# Swap by swap: a nanobody against a DUF4325 protein

The target was a DUF4325 domain-containing protein from Cyclobacteriaceae.

Target sequence: MLIRVAHIVKETFTNQAGHDFYLHLKEVLKKGETIEVSFKDASAPSSSFLNSSFGALIEEIGLQEFLSLVKPRELTPTQAQMLKYYIQGFKSDSTKH

Starting nanobody, numbered sequentially along the chain: QVQLQESGGGLVQAGGSLRLSCAASGRTSSIKSMGWYRQAPGKERELVATISSDGRTRYADSVRGRFTIARDNAKNTVYLQMNSLNPEDTAVYYCNAESKSGDFNFRISYWGQGTQVTVSS

The two are predicted to dock like this:
């Protein structure tokens, strides 16, 4: 299933927008499908946005399950670098549940 | 990273043909698919055609039967043959490459600067 960040939230730099996106991700995940998350036309996400969206989901379901279900697509190289660094923080913190 | 260079755009009369080319350079071994998108003034960018590294193609309904995408893997170049052009095909055409990040199953989009295609009646 494909969802677009820019169609779900008005911006990608606040905790509130991140939480709104997280809630949408949870609704889609109830269907048991993998989610392709497109960053087409989205601003580069802030750490505040990521903490409330991908970070919250990783804490809830764990990093491996998150990576198997959520597939970031249409990333700019800058967005990809930011997401890589963000997710690498969870790899070094393997005790999060 | 990956750089994309488009060529082949221009002005053509309705019913005519053009062939677009897009050459990829840089870290091309990670490219999973290449393709073409287009954007007309006041409209969202839309898919035209894609070709995966295994040769599978996908076309927008509006161009099926008229446009053909092909890829030369040795040159890391994708071509879009556009036949039976009509004024509705007028747009900036963008080359796209999707590459795979090895660590997290990301797909990174690289874009060319675009080439104008104008179809006159």
């Amino acid at each position: 299933m494909l969802i677009r960040v820019a169609h779900i939230v008005k911006e990608t730099f606040t905790n509130q927008a991140g939480h709104d996106f997280y809630l949408h991700l949870k609704e889609v995940l109830k269907k048991g499908e993998t989610i392709e998350v497109s960053f087409k036309d989205a601003s580069a996400p802030s750490s505040s946005f990521l903490n409330s969206s991908f970070g919250a989901l990783i804490e809830e379901i764990g990093l491996q399950e998150f990576l198997s279900l959520v597939k970031p697509r249409e990333l700019t190289p800058t967005q990809a670098q930011m997401l890589k660094y963000y997710i690498q923080g969870f790899k070094s913190d393997s005790t999060k549940h | 990273q990956v750089q994309l260079q488009e060529s082949g755009g221009g002005l053509v009369q309705a019913g005519g043909s053009l062939r677009l080319s897009c050459a990829a350079s840089g870290r091309t071994s990670s490219i999973k698919s290449m393709g073409w998108y287009r954007q007309a003034p006041g409209k969202e960018r839309e898919l035209v055609a894609t070709i995966s590294s295994d040769g599978r193609t996908r076309y927008a309904d509006s161009v099926r039967g008229r446009f053909t995408i092909a890829r030369d893997n040795a040159k890391n170049t994708v071509y879009l043959q556009m036949n039976s052009l009509n004024p509705e095909d007028t747009a900036v055409y963008y080359c796209n490459a999707e590459s795979k990040s090895g660590d997290f199953n990301f797909r990174i989009s690289y874009w060319g600067q675009g080439t104008q295609v104008t179809v006159s009646s």

However plausible, all structures and binding effects here were computed, not measured.

## Step 1: D103N, F104L and S109R

Modelling D103N, F104L and S109R, all in the binder's CDR3 loop, suggested poorer binding than the starting design. Asp103 had formed a salt bridge with target Lys84, Phe104 had rested against target Leu67, Lys84, Ile87, Gln88 and Lys91, and Ser109 had shared a backbone hydrogen bond with target Leu75. The variant could not be placed reliably, leaving its contacts unknown.

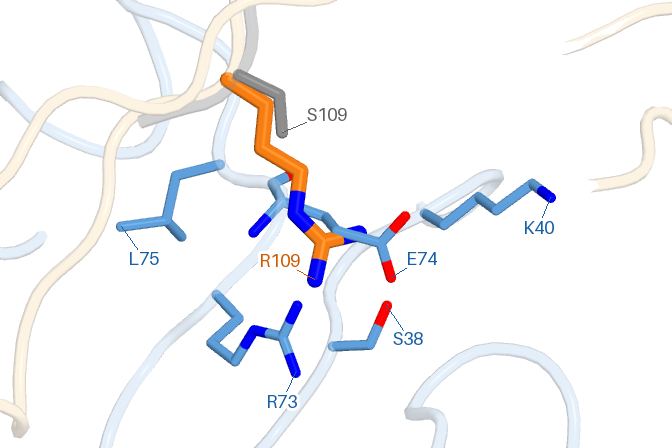
S109R overlaid on the earlier pose near target Arg73, Glu74 and Leu75, with the old side chain gray, the new one orange and target residues blue. These views use one predicted model apiece and draw its polar contacts as dashes; a bond that most other predictions lack is treated as absent in the text.

## Step 2: F104W, F106Y and S109K

The predicted effect of F104W, F106Y and S109K was detrimental. Binder Phe106 had occupied a largely nonpolar patch formed by target Pro72, Leu75, Ala80, Leu83, Lys84 and Ile87. A hydroxyl there, or a larger ring at 104, may have fitted poorly, but no dependable structure emerged to separate the three swaps.

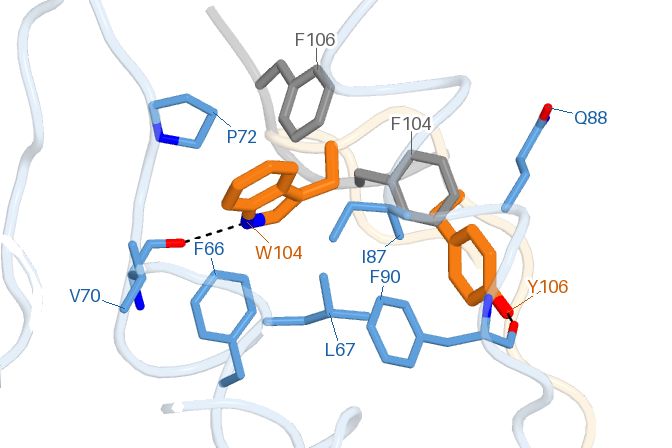
F104W and F106Y among target Leu67, Pro72, Ile87 and Gln88.

## Step 3: D103N and Y110F

Computed affinity after D103N and Y110F stood below that of the current lead, still the starting design. One swap removed the charge that had paired with target Lys84, and the other took the hydroxyl from a ring lying against target Pro77. The lost charge was a plausible cause, though the variant's placement was uncertain.

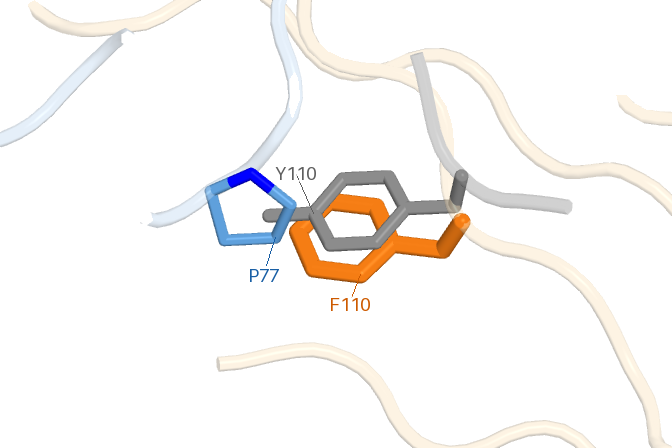
Y110F beside target Pro77.

## Step 4: N105F

Following N105F, predicted binding was reduced. In CDR3, Asn105 had only grazed target Lys71 and Pro72, and the variant gave no trustworthy pose. This single swap suggested that a bulky, nonpolar ring was ill suited to a position next to the target's lysine.

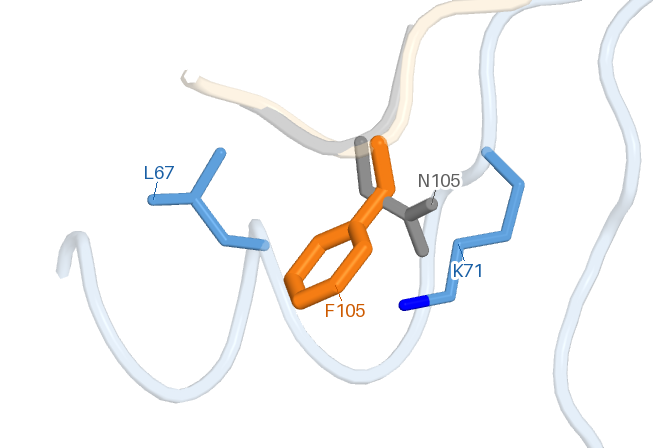
N105F near target Leu67 and Lys71.

## Step 5: F104M and I108T

The F104M and I108T pair was modelled as an affinity-reducing change. Flexible methionine replaced the ring that had lain against target Ile87 and its neighbours. Smaller, more polar threonine replaced CDR3 Ile108, which had touched target Pro77 and Ala80. Either could have weakened nonpolar packing, but the new contacts were unresolved.

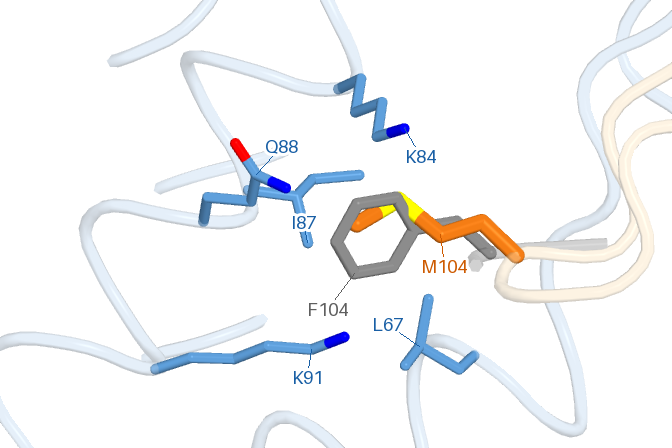
F104M with target Leu67, Lys84, Ile87, Gln88 and Lys91.

## Step 6: S101D and S109D

What S101D and S109D did, basically, was boost predicted binding. In CDR3, Ser101 had made no lasting target contact, whereas Asp101 formed a salt bridge with target Lys84. Asp109 kept the backbone hydrogen bond to target Leu75 but brought its negative charge close to that of target Glu74.

The new bridge seemed the likelier source of the gain, although neither swap was tested alone. Both were carried forward in the current lead.

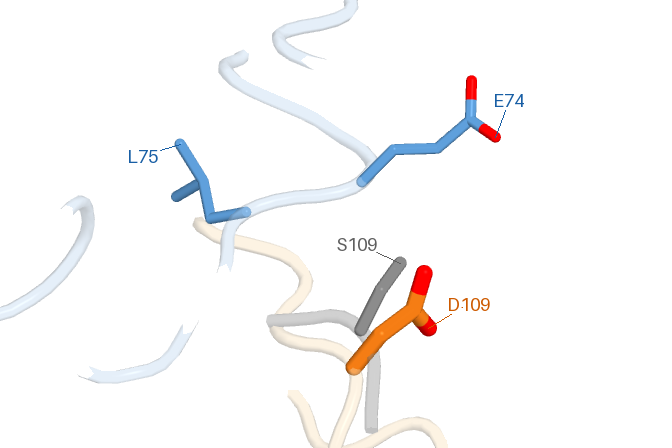
S109D beside target Glu74 and Leu75.

## Step 7: I108L

Modelling I108L suggested poorer binding. In the current lead, Ile108 had nestled against target Leu75, Pro77 and Ala80, but Leu108 reached only Ala80. These side chains share a size and differ in where they branch, so shape probably mattered here as well as hydrophobicity.

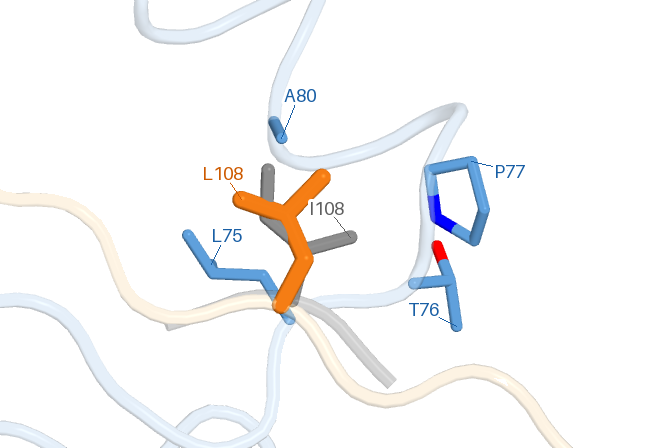
I108L with target Leu75, Thr76, Pro77 and Ala80.

## Step 8: F104G, N105F and I108N

The computed effect of F104G, N105F and I108N was severely detrimental. Glycine removed the side chain that had covered the target's helical surface around Ile87, asparagine made the nonpolar position 108 polar, and N105F had already fared poorly alone. No reliable pose emerged, plausibly because two hydrophobic anchors went at once.

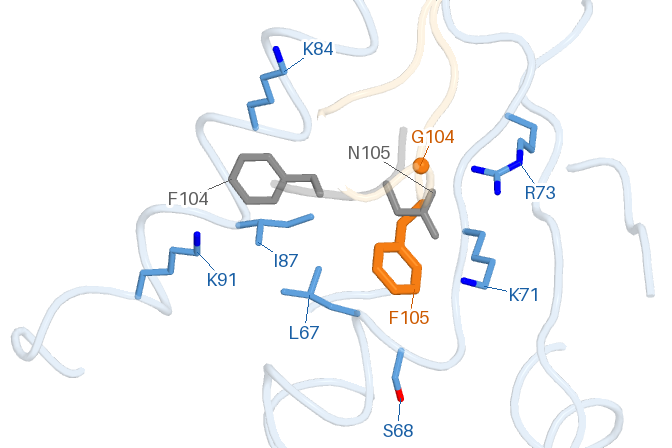
N105F and F104G overlaid on the earlier pose near target Leu67, Lys71, Lys84 and Ile87.

## Step 9: F104I, F106Y and D109E

Predicted affinity after F104I, F106Y and D109E stood far below that of the current lead. The binder lost its ring at 104, gained a hydroxyl where Phe106 had met nonpolar target residues, and lengthened the acid that had sat near target Glu74. Each was a possible liability, but without a credible structure none could be singled out.

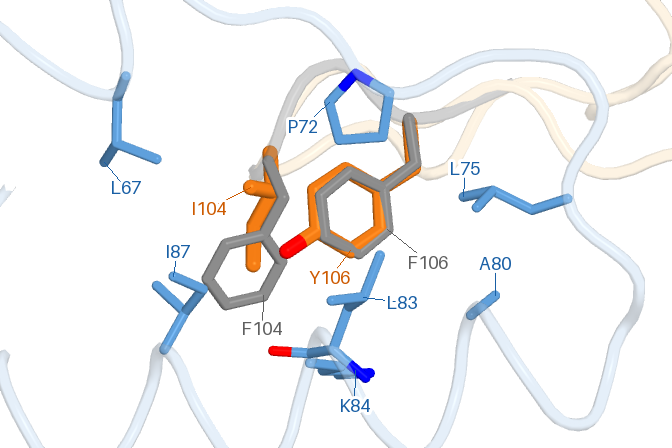
F106Y and F104I among target Leu67, Pro72, Leu75, Leu83 and Ile87.

## Step 10: F106L, I108K and D109G

Following F106L, I108K and D109G, modelled binding was greatly reduced. Lysine put a charge where binder Ile108 had met target Leu75, Pro77 and Ala80, while leucine reshaped the neighbouring anchor at 106. Glycine may also have loosened the backbone that bonded to target Leu75. These remained inferences, as the variant found no settled position.

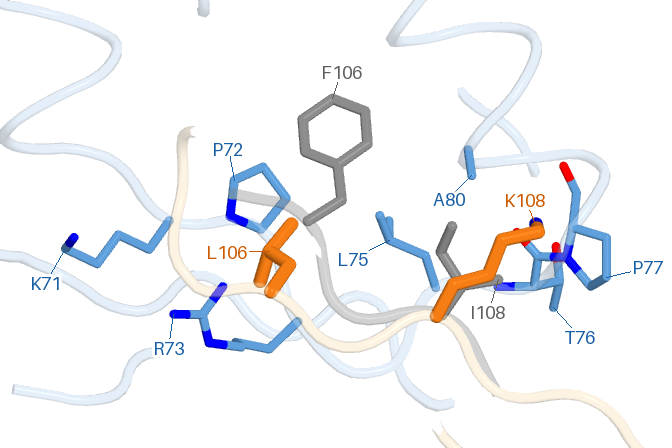
F106L and I108K overlaid on the earlier pose near target Pro72, Leu75, Pro77 and Ala80.

## Step 11: R107W and D109R

The R107W and D109R pair was computed to be affinity-reducing. Like Arg107 before it, CDR3 Trp107 leaned on target Arg73 and made backbone hydrogen bonds with target Pro72, Glu74 and Leu75, now without like charges side by side. Arg109 kept its backbone bond to target Leu75 and gained packing and a salt bridge with target Glu74.

The charge pairing looked better, so the contacts did not explain the loss.

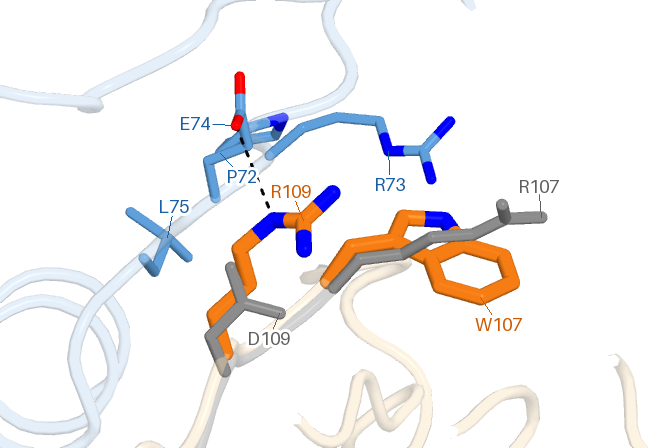
R107W and D109R along target Pro72, Arg73, Glu74 and Leu75.

## Step 12: N105Q

In essence, N105Q boosted predicted binding. Where binder Asn105 had merely brushed target Lys71 and Pro72, Gln105 settled against Lys71. Elsewhere, binder Glu98 gained a salt bridge with target Arg73. The extra methylene probably gave the side chain useful reach while keeping it polar. The swap joined the current lead.

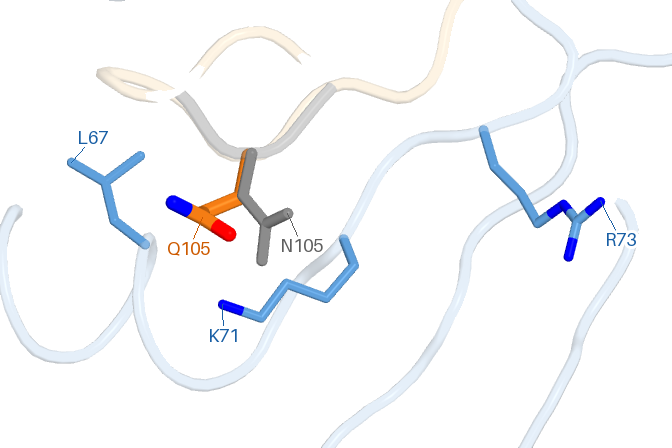
N105Q near target Leu67, Lys71 and Arg73.

## Step 13: E98R, D101N and D103T

Modelling E98R, D101N and D103T suggested much poorer binding. Binder Glu98 and Asp101 had formed salt bridges with target Arg73 and Lys84, respectively, while Asp103 by then had no stable partner. The new pose was uncertain, but removing three CDR3 acids and adding an arginine likely spoiled the match to these positive target residues.

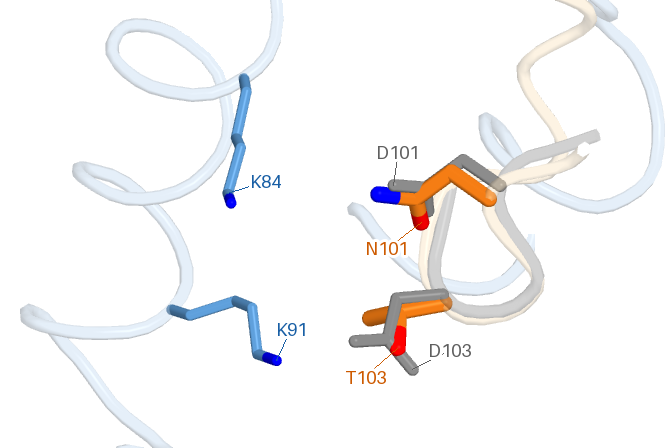
D101N and D103T near target Lys84 and Lys91.

## Step 14: D101W, F104E and D109I

The predicted effect of D101W, F104E and D109I was strongly detrimental. Tryptophan could not replace Asp101's salt bridge to target Lys84, and glutamate introduced a charge where Phe104 had contacted target Leu67, Lys84, Ile87 and Gln88. Any relief from removing the acid near target Glu74 was apparently outweighed, though no firm structure was available to confirm this.

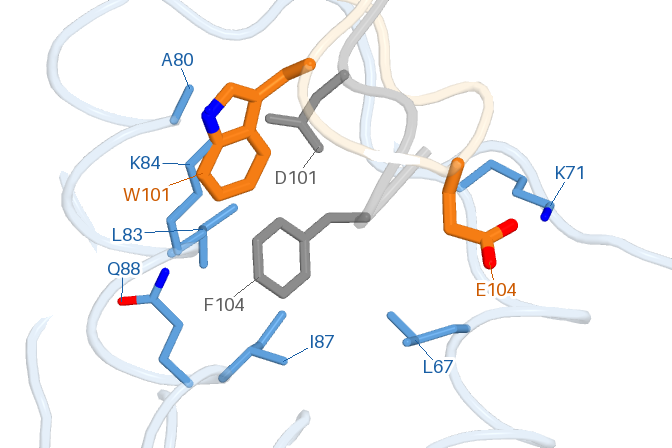
D101W and F104E overlaid on the earlier pose near target Leu67, Lys84, Ile87 and Gln88.

## Step 15: Q105Y

Expected affinity after Q105Y stood below that of the current lead. Tyr105 made a backbone hydrogen bond to target Arg73, but the packing against target Lys71 disappeared, as did the bridge between binder Glu98 and target Arg73. Together with N105F, this suggested that the position suited an amide better than an aromatic ring.

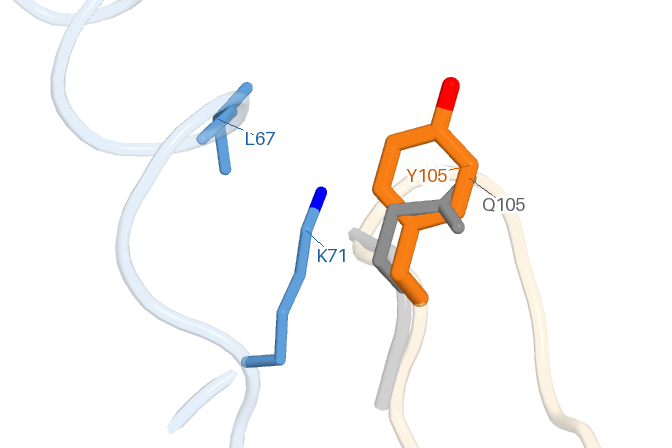
Q105Y beside target Leu67 and Lys71.

## Step 16: K32R, D103E and F106I

Following K32R, D103E and F106I, predicted binding was enhanced. Asp103 had lacked a steady partner, but the longer Glu103 formed a salt bridge with target Lys91. Ile106 retained contact with target Pro72, Leu75, Ala80 and Lys84 while giving up Leu83 and Ile87. In CDR1, neither Lys32 nor Arg32 touched the target consistently. Elsewhere, binder Gln105 gained contact with target Leu67, and binder Ile108 lost target Leu75.

The new bridge may have offset the lost packing, but no swap was isolated. All three entered the current lead.

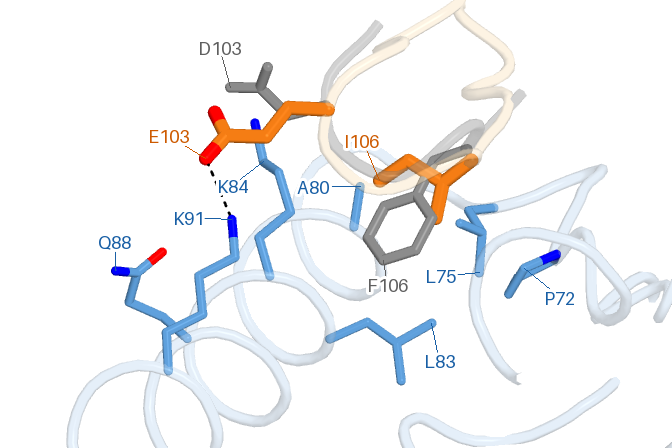
F106I and D103E with target Pro72, Leu75, Ala80, Lys84 and Lys91.

## Step 17: E103M, D109G and Y110H

The E103M, D109G and Y110H variant was modelled as a sharply affinity-reducing change. It removed the acid paired with target Lys91, put flexible glycine where the backbone had bonded to target Leu75, and shrank the ring that had rested on target Pro77. Any of these could have contributed, and the variant could not be positioned with confidence.

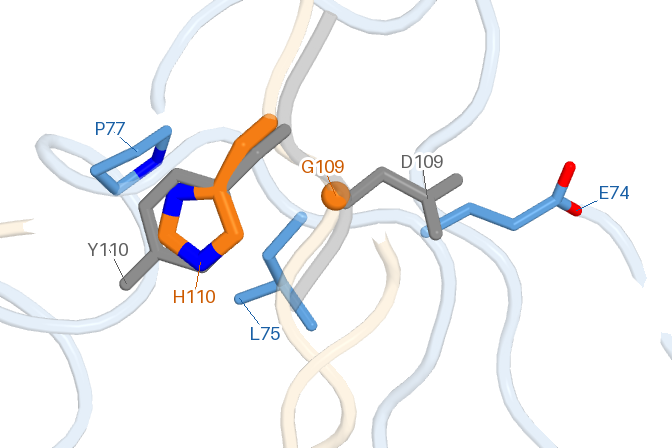
D109G and Y110H near target Glu74, Leu75 and Pro77.

## The final design

The best design came from step 16 and carried K32R, S101D, D103E, N105Q, F106I and S109D. Its predicted binding was far better than the starting nanobody's, and its interface was modelled with moderate confidence.

Final sequence: QVQLQESGGGLVQAGGSLRLSCAASGRTSSIRSMGWYRQAPGKERELVATISSDGRTRYADSVRGRFTIARDNAKNTVYLQMNSLNPEDTAVYYCNAESKDGEFQIRIDYWGQGTQVTVSS

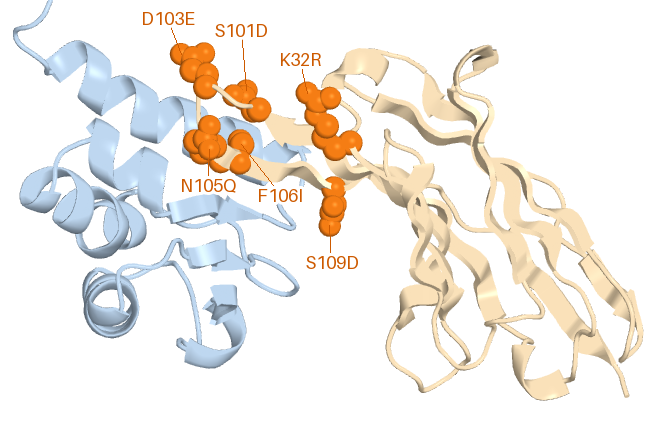
The whole final complex, with the target pale blue, the binder pale orange and side chains that differ from the start as orange spheres.

## What the predictions favored against this target

CDR3 carried the interface. The predictions favored a hydrophobic center, with Phe104 against target Lys84, Ile87 and Gln88, Ile106 in the patch around target Leu75 and Ala80, and Ile108 and Tyr110 against target Pro77. Binder residues 107 and 109 held the target's Pro72 to Leu75 stretch through backbone hydrogen bonds.

Around that center, the preferred design paired binder Glu98, Asp101 and Glu103 with target Arg73, Lys84 and Lys91, respectively, and binder Arg107 with target Glu36. Position 105 did best with glutamine, which in the final model touched target Leu67 and hydrogen-bonded to target Lys71.

Single swaps argued against aromatic rings at 105 and leucine at 108. Combined swaps argued, less directly, against replacing Phe104, removing the bridging acids, making 108 polar or charged, and placing tyrosine at 106 or glycine or a positive charge at 109.